The surface this binder covers is a mostly helical patch on a Populus protein, the ribosomal protein eL8/eL30/eS12/Gadd45 domain-containing protein. One target helix supplies most of it, presenting tyrosines, leucines and a methionine alongside a serine and a glutamate. A neighboring helix adds an arginine and more nonpolar surface.

The target sequence is: MVTAKKTKKTHESINNRLALVMKSGKYTLGYKTVLKSLRSSKGKLILLSNNCPPLRKSEIEYYAMLAKVGVHHYNGNNVDLGTACGKYFRVSCLSIVDAGDSDIIKTVPGDH

The starting design is a 71-residue minibinder: SEAWAKLSPEYKKLLRKARRDFDKLAKEYGGSEKEKRGFDRFMQLFIKEGDEEAKELEEFMEKVKELVEKQ

Co-folded model of the target and the binder:
Amino acid sequence: MVTAKKTKKTHESINNRLALVMKSGKYTLGYKTVLKSLRSSKGKLILLSNNCPPLRKSEIEYYAMLAKVGVHHYNGNNVDLGTACGKYFRVSCLSIVDAGDSDIIKTVPGDH
Amino acid sequence: SEAWAKLSPEYKKLLRKARRDFDKLAKEYGGSEKEKRGFDRFMQLFIKEGDEEAKELEEFMEKVKELVEKQ
Repeated sequence: MVTAKKTKKTHESINNRLALVMKSGKYTLGYKTVLKSLRSSKGKLILLSNNCPPLRKSEIEYYAMLAKVGVHHYNGNNVDLGTACGKYFRVSCLSIVDAGDSDIIKTVPGDH
Repeated sequence: SEAWAKLSPEYKKLLRKARRDFDKLAKEYGGSEKEKRGFDRFMQLFIKEGDEEAKELEEFMEKVKELVEKQ
């Protein structure tokens, strides 16, 4: 069967995988703690909302590259990403420290 | 560019120092071409944003040094 849009299935899969990280794994939310996770070598994958402020986005991308950590550009705004994390607040960036039961690090593309 | 011409001599000096410091770091830690191009993009951004970003430039350089020197 030819799936009509990989983007839609990927978006839903990412949300499910992210929810599993929130339940079973370890993570940090927000610019300062994401940077700390890179400096401490604990972050394994970074997610950025599509409306992350451009300077902040560029800084996180560069810091992640120096730390050899992948960055995924989430296909949604900071409201969508916050909701996917099970939060009642906006999330512009997050770091996955331990995927727990989720395969998000293996299956979600991040630029290295 | 026109953005460069508007910058103060003091800020131009900071930008040149940041370039030199990064070049030394990249040589020592074995920085990839991708990492060097990324630094170039940040230097252009700091040029475009202008003199008021001098503190942010210094903080950026501190973070770059910390991340590169940390294992």

The binder meets the patch with its third and fourth helices. Helix 3 runs along the target from L55 to M65 and L66, while helix 4 covers target Y62, Y63 and L66 and reaches across to L35 and R39. All structures and binding changes described here are computed predictions, not lab measurements. Each candidate is made from the best design so far, called the working design, and compared with it.

The first candidate, F42->M + L67->E, is predicted to weaken binding. On helix 3, methionine lies against target S58, E59 and Y62, as the phenylalanine does. On helix 4, L67 nestles among target L38, R39, Y63 and L66, whereas glutamate reaches only L66 and A67, and binder V68 loses its contact with L66. A charge in this largely nonpolar spot may be costly, but the effects of the two substitutions cannot be separated. Neither is kept.

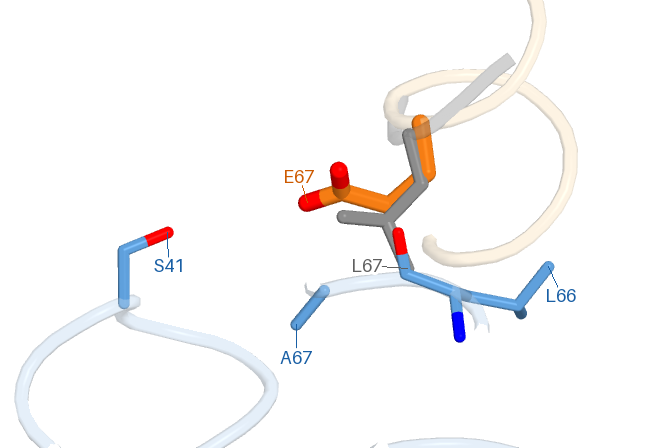
Binder L67->E near target S41, L66 and A67, with the old binder laid onto the new pose, the old side chain in gray, the new one in orange and target residues in blue. Throughout, dashed lines are the polar contacts of just the one model drawn; the text follows the consensus of the predictions, so the two can differ.

K63->N, on helix 4, is predicted to strengthen binding greatly. The lysine rests against target L35 and Y63. Asparagine keeps that packing and adds hydrogen bonds to target R39 and Y63. Its short, neutral amide probably suits the site because it can pair with these polar groups without placing a positive charge near the arginine. N63 joins the working design.

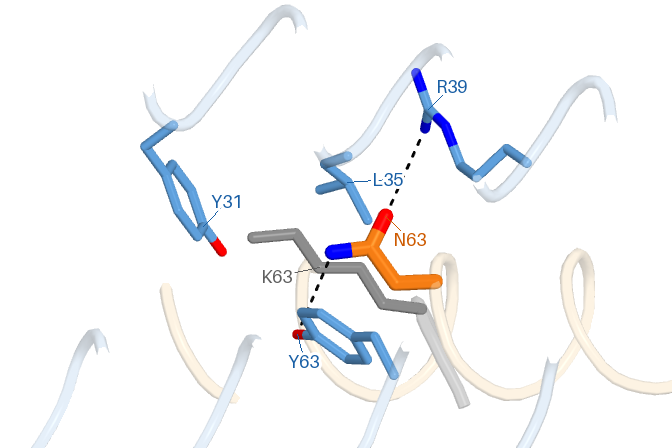
Binder K63->N with target Y31, L35, R39 and Y63.

With V64->L, one position along, predicted affinity decreases sharply. Valine contacts target L66, while leucine contacts Y62 instead. The effects spread: binder E35 loses target M65 and a salt bridge to K68, and binder L67 loses L38. New contacts from binder L45 and E56 to target L55, R56 and E59 do not compensate. Leucine's different shape seems to alter how the binder sits, and valine stays.

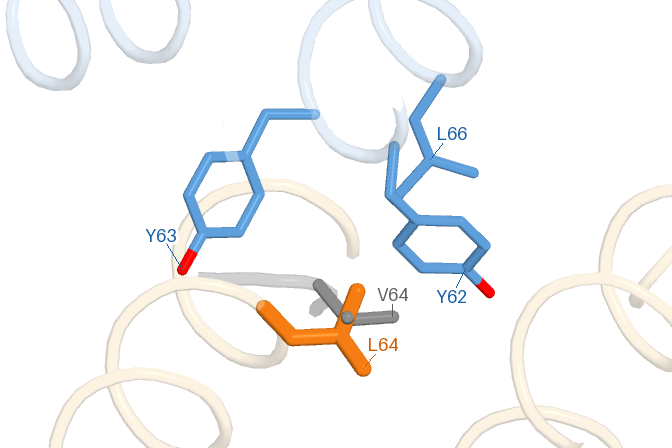
Binder V64->L with target Y62, Y63 and L66.

R41->Q leaves predicted binding about the same. Although this position is on helix 3, neither arginine nor glutamine makes a lasting contact with the target, so the lost charge apparently matters little. The working design keeps R41.

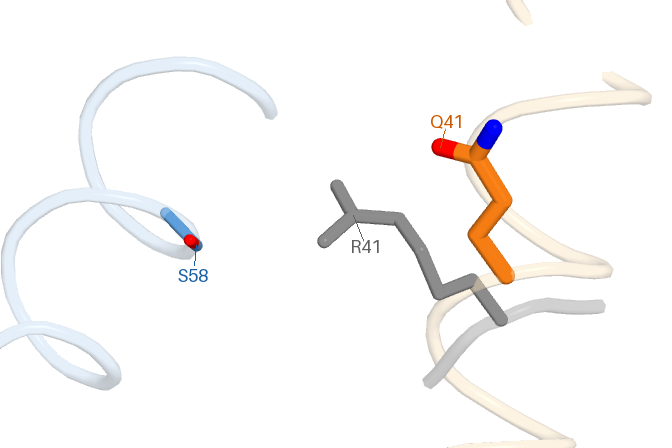
Binder R41->Q with target S58.

The candidate F42->S + L67->I ranks higher. Serine only grazes target S58 and Y62, giving up the phenylalanine's broad contact. Isoleucine stays against target R39, Y63 and L66 and trades L38 for A67. Elsewhere, binder F39 now meets target Y62, and binder F46 and E53 meet L55. Removing a bulky ring may let these neighbors settle closer, though the isoleucine could also be responsible. Both substitutions are carried forward.

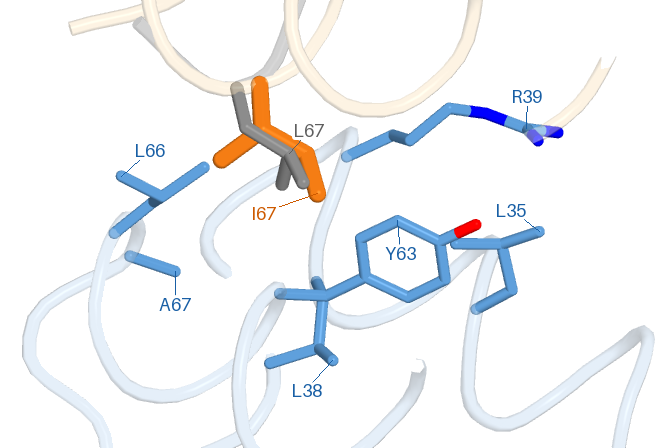
Binder L67->I among target L35, L38, R39, Y63, L66 and A67.

On helix 2, F22->Y has a neutral predicted effect. Either ring merely brushes target Y62, and the added hydroxyl finds no partner on the target. A hydrogen bond from binder K34 to the backbone of target H112 disappears at no evident cost. F22 remains.

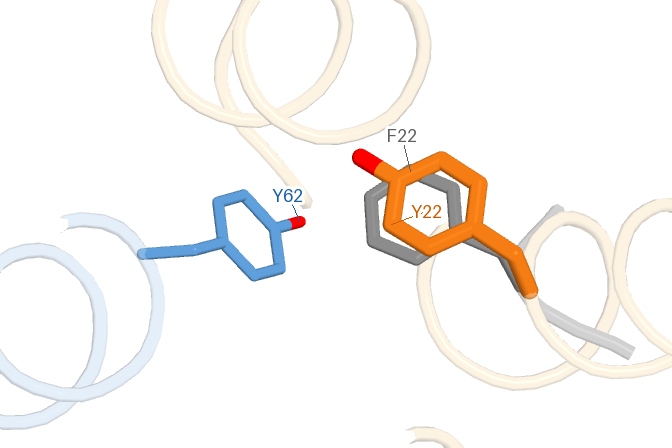
Binder F22->Y beside target Y62.

The binder substitution E59->D ranks about level with the working design. This helix 4 residue skims target Y63 whether it is glutamate or the shorter aspartate. With the charge preserved and so little contact involved, there is not much to change, and the substitution is set aside.

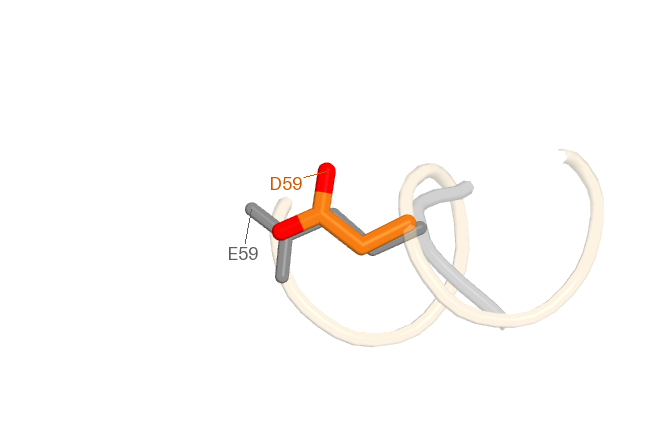
Binder E59->D, with no target residue close enough to be drawn.

E53->Q, in the loop between helices 3 and 4, is expected neither to help nor to hurt. Glutamate and glutamine are nearly the same shape, and both lean on target L55. That contact presumably does not depend on the charge. E53 is retained.

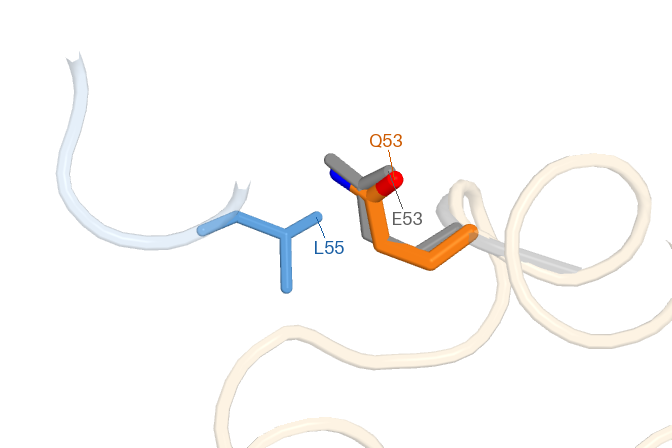
Binder E53->Q beside target L55.

For E53->F + I67->F, the predicted effect is strongly negative. F53 contacts target L55, as the glutamate does. F67 keeps the isoleucine's partners, target R39, Y63, L66 and A67, and extends to L35 and L38. Meanwhile, binder N63 loses its packing against L35, and binder E56 parts from target E59. The ring at 67 may be crowding N63, although a cost at 53 cannot be excluded. A side chain that touches more of the target does not necessarily make a better design, and the pair is dropped.

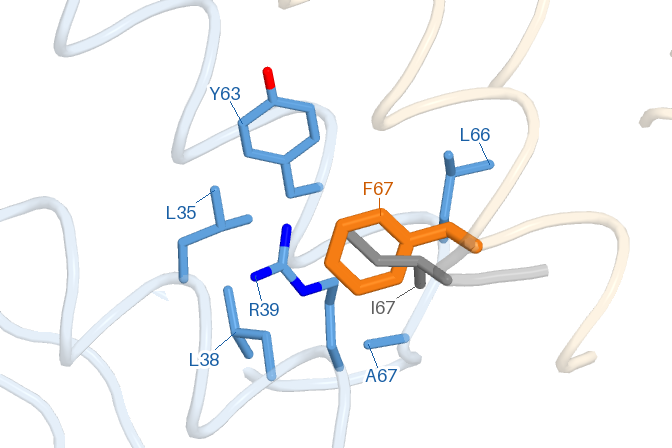
Binder I67->F among target L35, L38, R39, Y63, L66 and A67.

E35->Q + L45->E, both on helix 3, is expected to hurt. In the working design, E35 makes a backbone hydrogen bond to target Y62 and lies against M65 and L66, while L45 covers target L55. The candidate is modelled in a different pose: Q35 contacts target K87 and Y88 and hydrogen-bonds to the Y88 backbone, and E45 forms a salt bridge with target R90. These contacts belong to another patch, which suggests that the pair makes the original fit less favorable. The working design is unchanged.

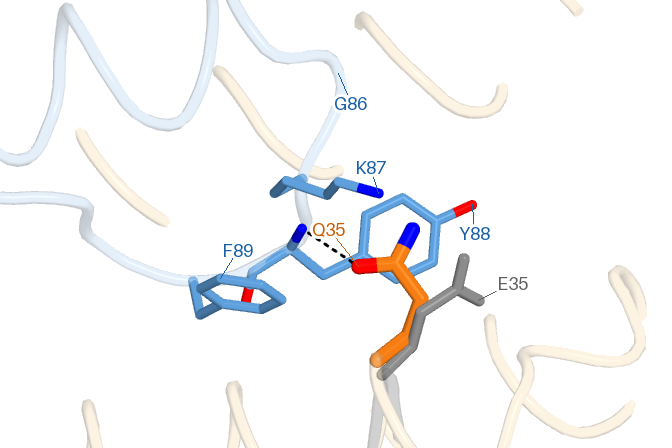
Binder E35->Q near target G86, K87, Y88 and F89, with the old binder laid onto the new pose.

Near the end of helix 4, K70->N leaves predicted affinity essentially unchanged. Lysine makes only glancing contact with target R39 and S41, while asparagine hydrogen-bonds to the R39 backbone. At the rim of an interface, such a bond may do little more than replace one to water. K70 stays.

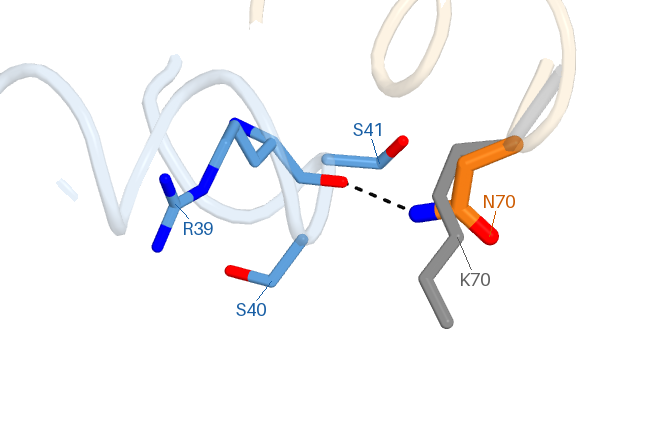
Binder K70->N with target R39, S40 and S41.

Predicted affinity increases with S42->T. Where serine hardly reaches target S58 and Y62, threonine both hydrogen-bonds to S58 and packs against it. Binder L45 also gains contact with target P54. Threonine's extra methyl group plausibly fills a small gap and helps orient the hydroxyl toward the target serine. T42 enters the working design.

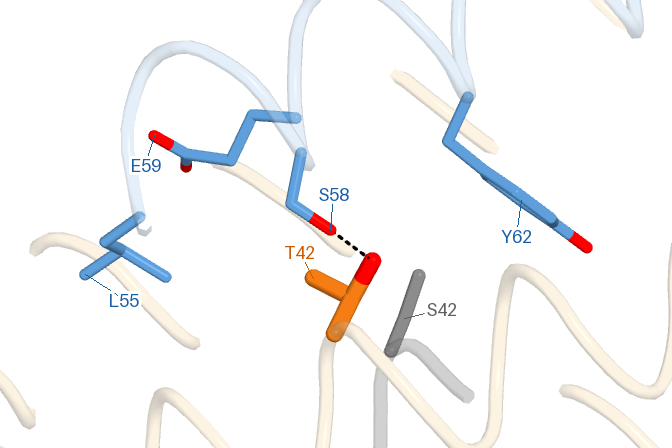
Binder S42->T with target L55, S58, E59 and Y62.

E56->H + I67->D, at opposite ends of helix 4, ranks about the same. E56 sits close to the similarly charged target E59, whereas histidine hydrogen-bonds to target Y31 and E59 and rests against L55 and E59. Aspartate at 67 forms a salt bridge with target R39 but gives up the isoleucine's contacts with Y63, L66 and A67. Binder N63 shifts its packing from target L35 to R39, and binder E35 loses target L66 and its backbone hydrogen bond to Y62. Gains and losses may cancel, but neither substitution is tested alone, and neither is adopted.

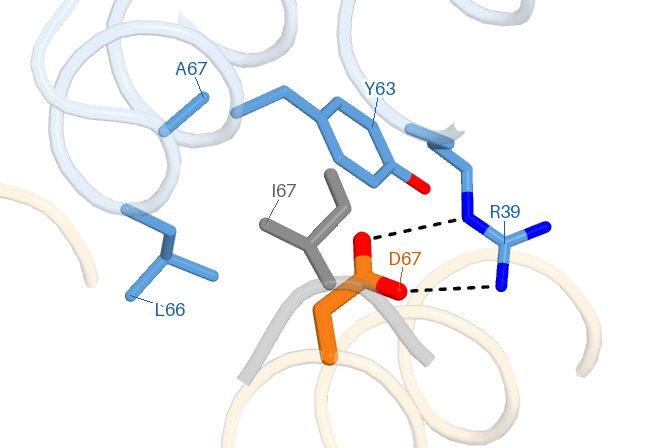
Binder I67->D with target R39, Y63, L66 and A67.

N63->E is predicted to weaken binding by a wide margin. Glutamate still lies against target L35 and Y63 and now packs against R39 too, but a salt bridge to R39 replaces the asparagine's hydrogen bonds to R39 and Y63. Binder E56 also picks up a hydrogen bond to target Y31. Since both lysine and glutamate fare much worse than asparagine, the site appears to favor a short, neutral hydrogen-bonding group over a longer side chain of either charge. N63 is kept.

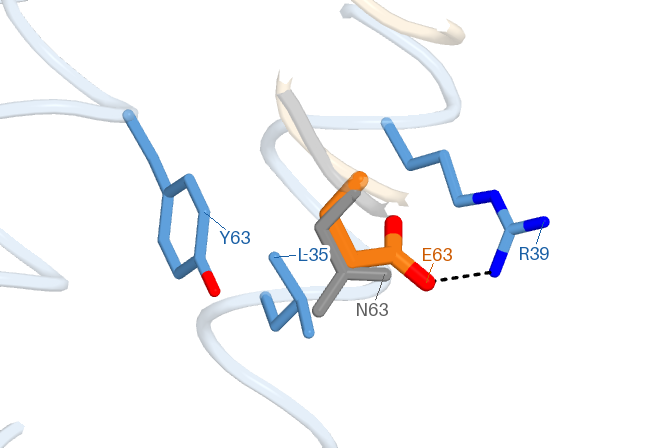
Binder N63->E with target L35, R39 and Y63.

The candidate V64->Y ranks lower. In the current working design, valine fits against target Y62, Y63 and L66; tyrosine retains Y62 and L66 but loses Y63. Together with the leucine result, this suggests a space best suited to a compact, beta-branched residue. Volume is unlikely to be the whole explanation, since leucine is smaller than tyrosine yet costs more in its own comparison. Valine stays again.

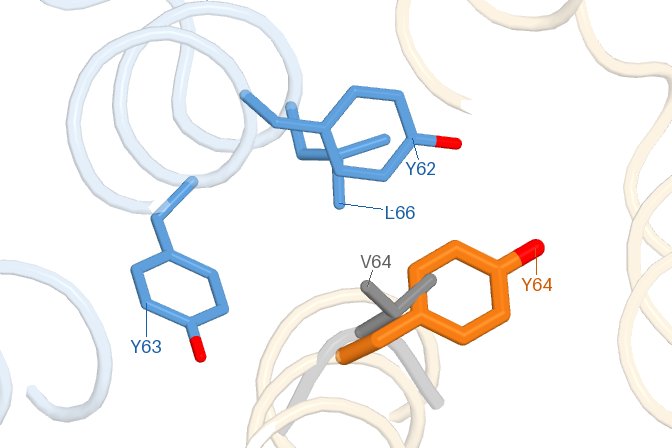
Binder V64->Y with target Y62, Y63 and L66.

V68->I makes no appreciable difference to predicted binding. Both side chains touch target L66 from near the end of helix 4. There seems to be room for an extra carbon here, though it reaches nothing new, and V68 remains.

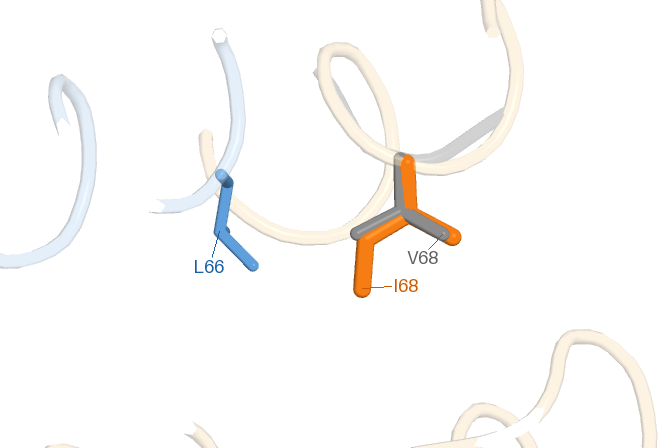
Binder V68->I beside target L66.

The predicted effect of E35->I is neutral. Isoleucine preserves the glutamate's backbone hydrogen bond to target Y62 and its packing against M65 and L66. A backbone bond needs no particular side chain, and either residue can offer carbon atoms to those nonpolar partners. The working design keeps E35.

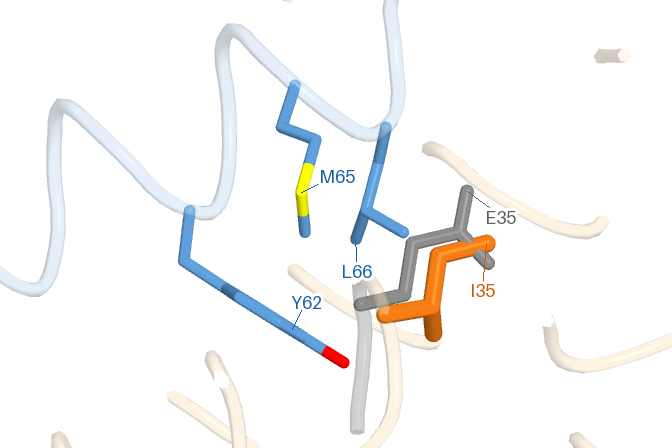
Binder E35->I with target Y62, M65 and L66.

T42->R is expected to hurt. Arginine still hydrogen-bonds to target S58, but its packing moves from S58 to E59 and Y62. Along helix 3, binder F39, L45 and F46 lose their contacts with target Y62, P54 and L55, respectively. A new salt bridge from binder E35 to target K68 and a contact from binder I67 to target L38 do not offset this. The long side chain may hold the helix away from the target, as the original phenylalanine perhaps does. T42 is retained.

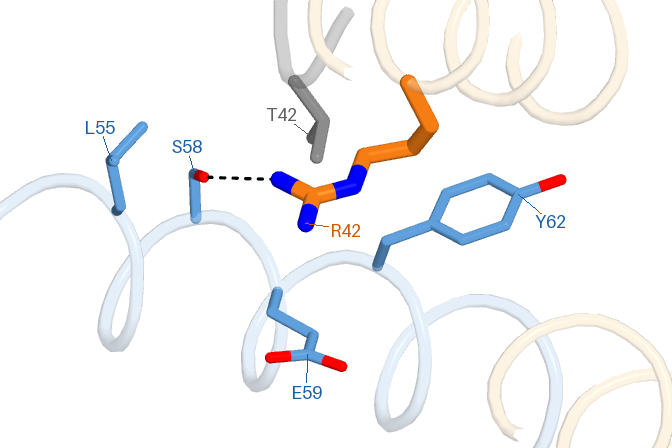
Binder T42->R with target L55, S58, E59 and Y62.

E35->Q on its own ranks level with the working design and is not carried forward. Like glutamate, glutamine makes the backbone hydrogen bond to target Y62 and rests on M65 and L66. This points to L45->E, which puts a charge opposite target L55, as the likelier cause of the earlier decline and change of pose. That remains an inference, because the two substitutions could interact and the earlier candidate has serine at 42.

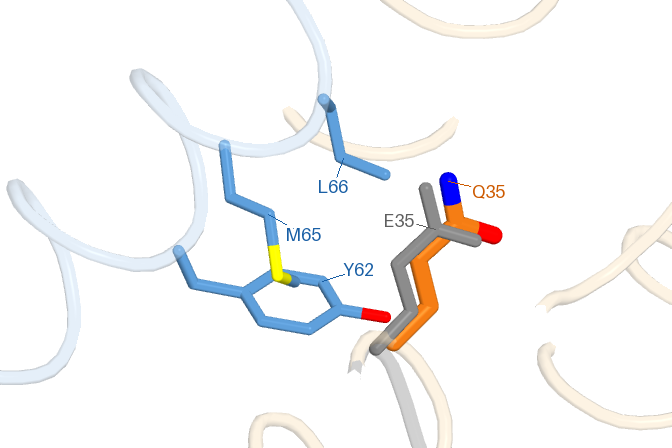
Binder E35->Q with target Y62, M65 and L66.

The best design overall carries F42->T + K63->N + L67->I relative to the start. It ranks far higher than the starting design, and its interface is predicted with confidence.

Its sequence is: SEAWAKLSPEYKKLLRKARRDFDKLAKEYGGSEKEKRGFDRTMQLFIKEGDEEAKELEEFMENVKEIVEKQ

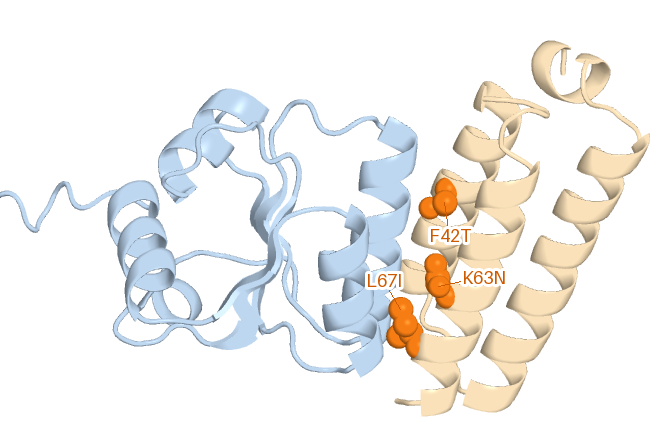
The whole final complex, with the target in pale blue, the binder in pale orange and the substituted side chains T42, N63 and I67 as orange spheres.

The predictions favor a binder that covers target Y62, Y63 and L66 with closely fitting nonpolar side chains and places short polar groups beside them. On binder helix 4, the clearest preferences are asparagine at 63, hydrogen-bonded to target R39 and Y63, and valine at 64. Binder F60, I67 and V68 complete the nonpolar face, and E66 forms a salt bridge with R39. The support for isoleucine at 67 is less direct, since that position only ever changes together with another, and the roles of F60 and E66 rest on modelled contacts alone.

On helix 3, the predictions favor a small hydroxyl-bearing residue at 42, with threonine the best of those tried. It engages target S58 while binder F39, L45 and F46 reach Y62, P54 and L55, and position 45 is probably best left nonpolar. Binder position 35 accepts charged, polar or nonpolar side chains, and positions 22, 41, 53, 59, 68 and 70 tolerate the substitutions tried. The predictions argue against a long charged residue at 63, leucine or tyrosine at 64 and arginine at 42, even when the substitution brings a new salt bridge with it.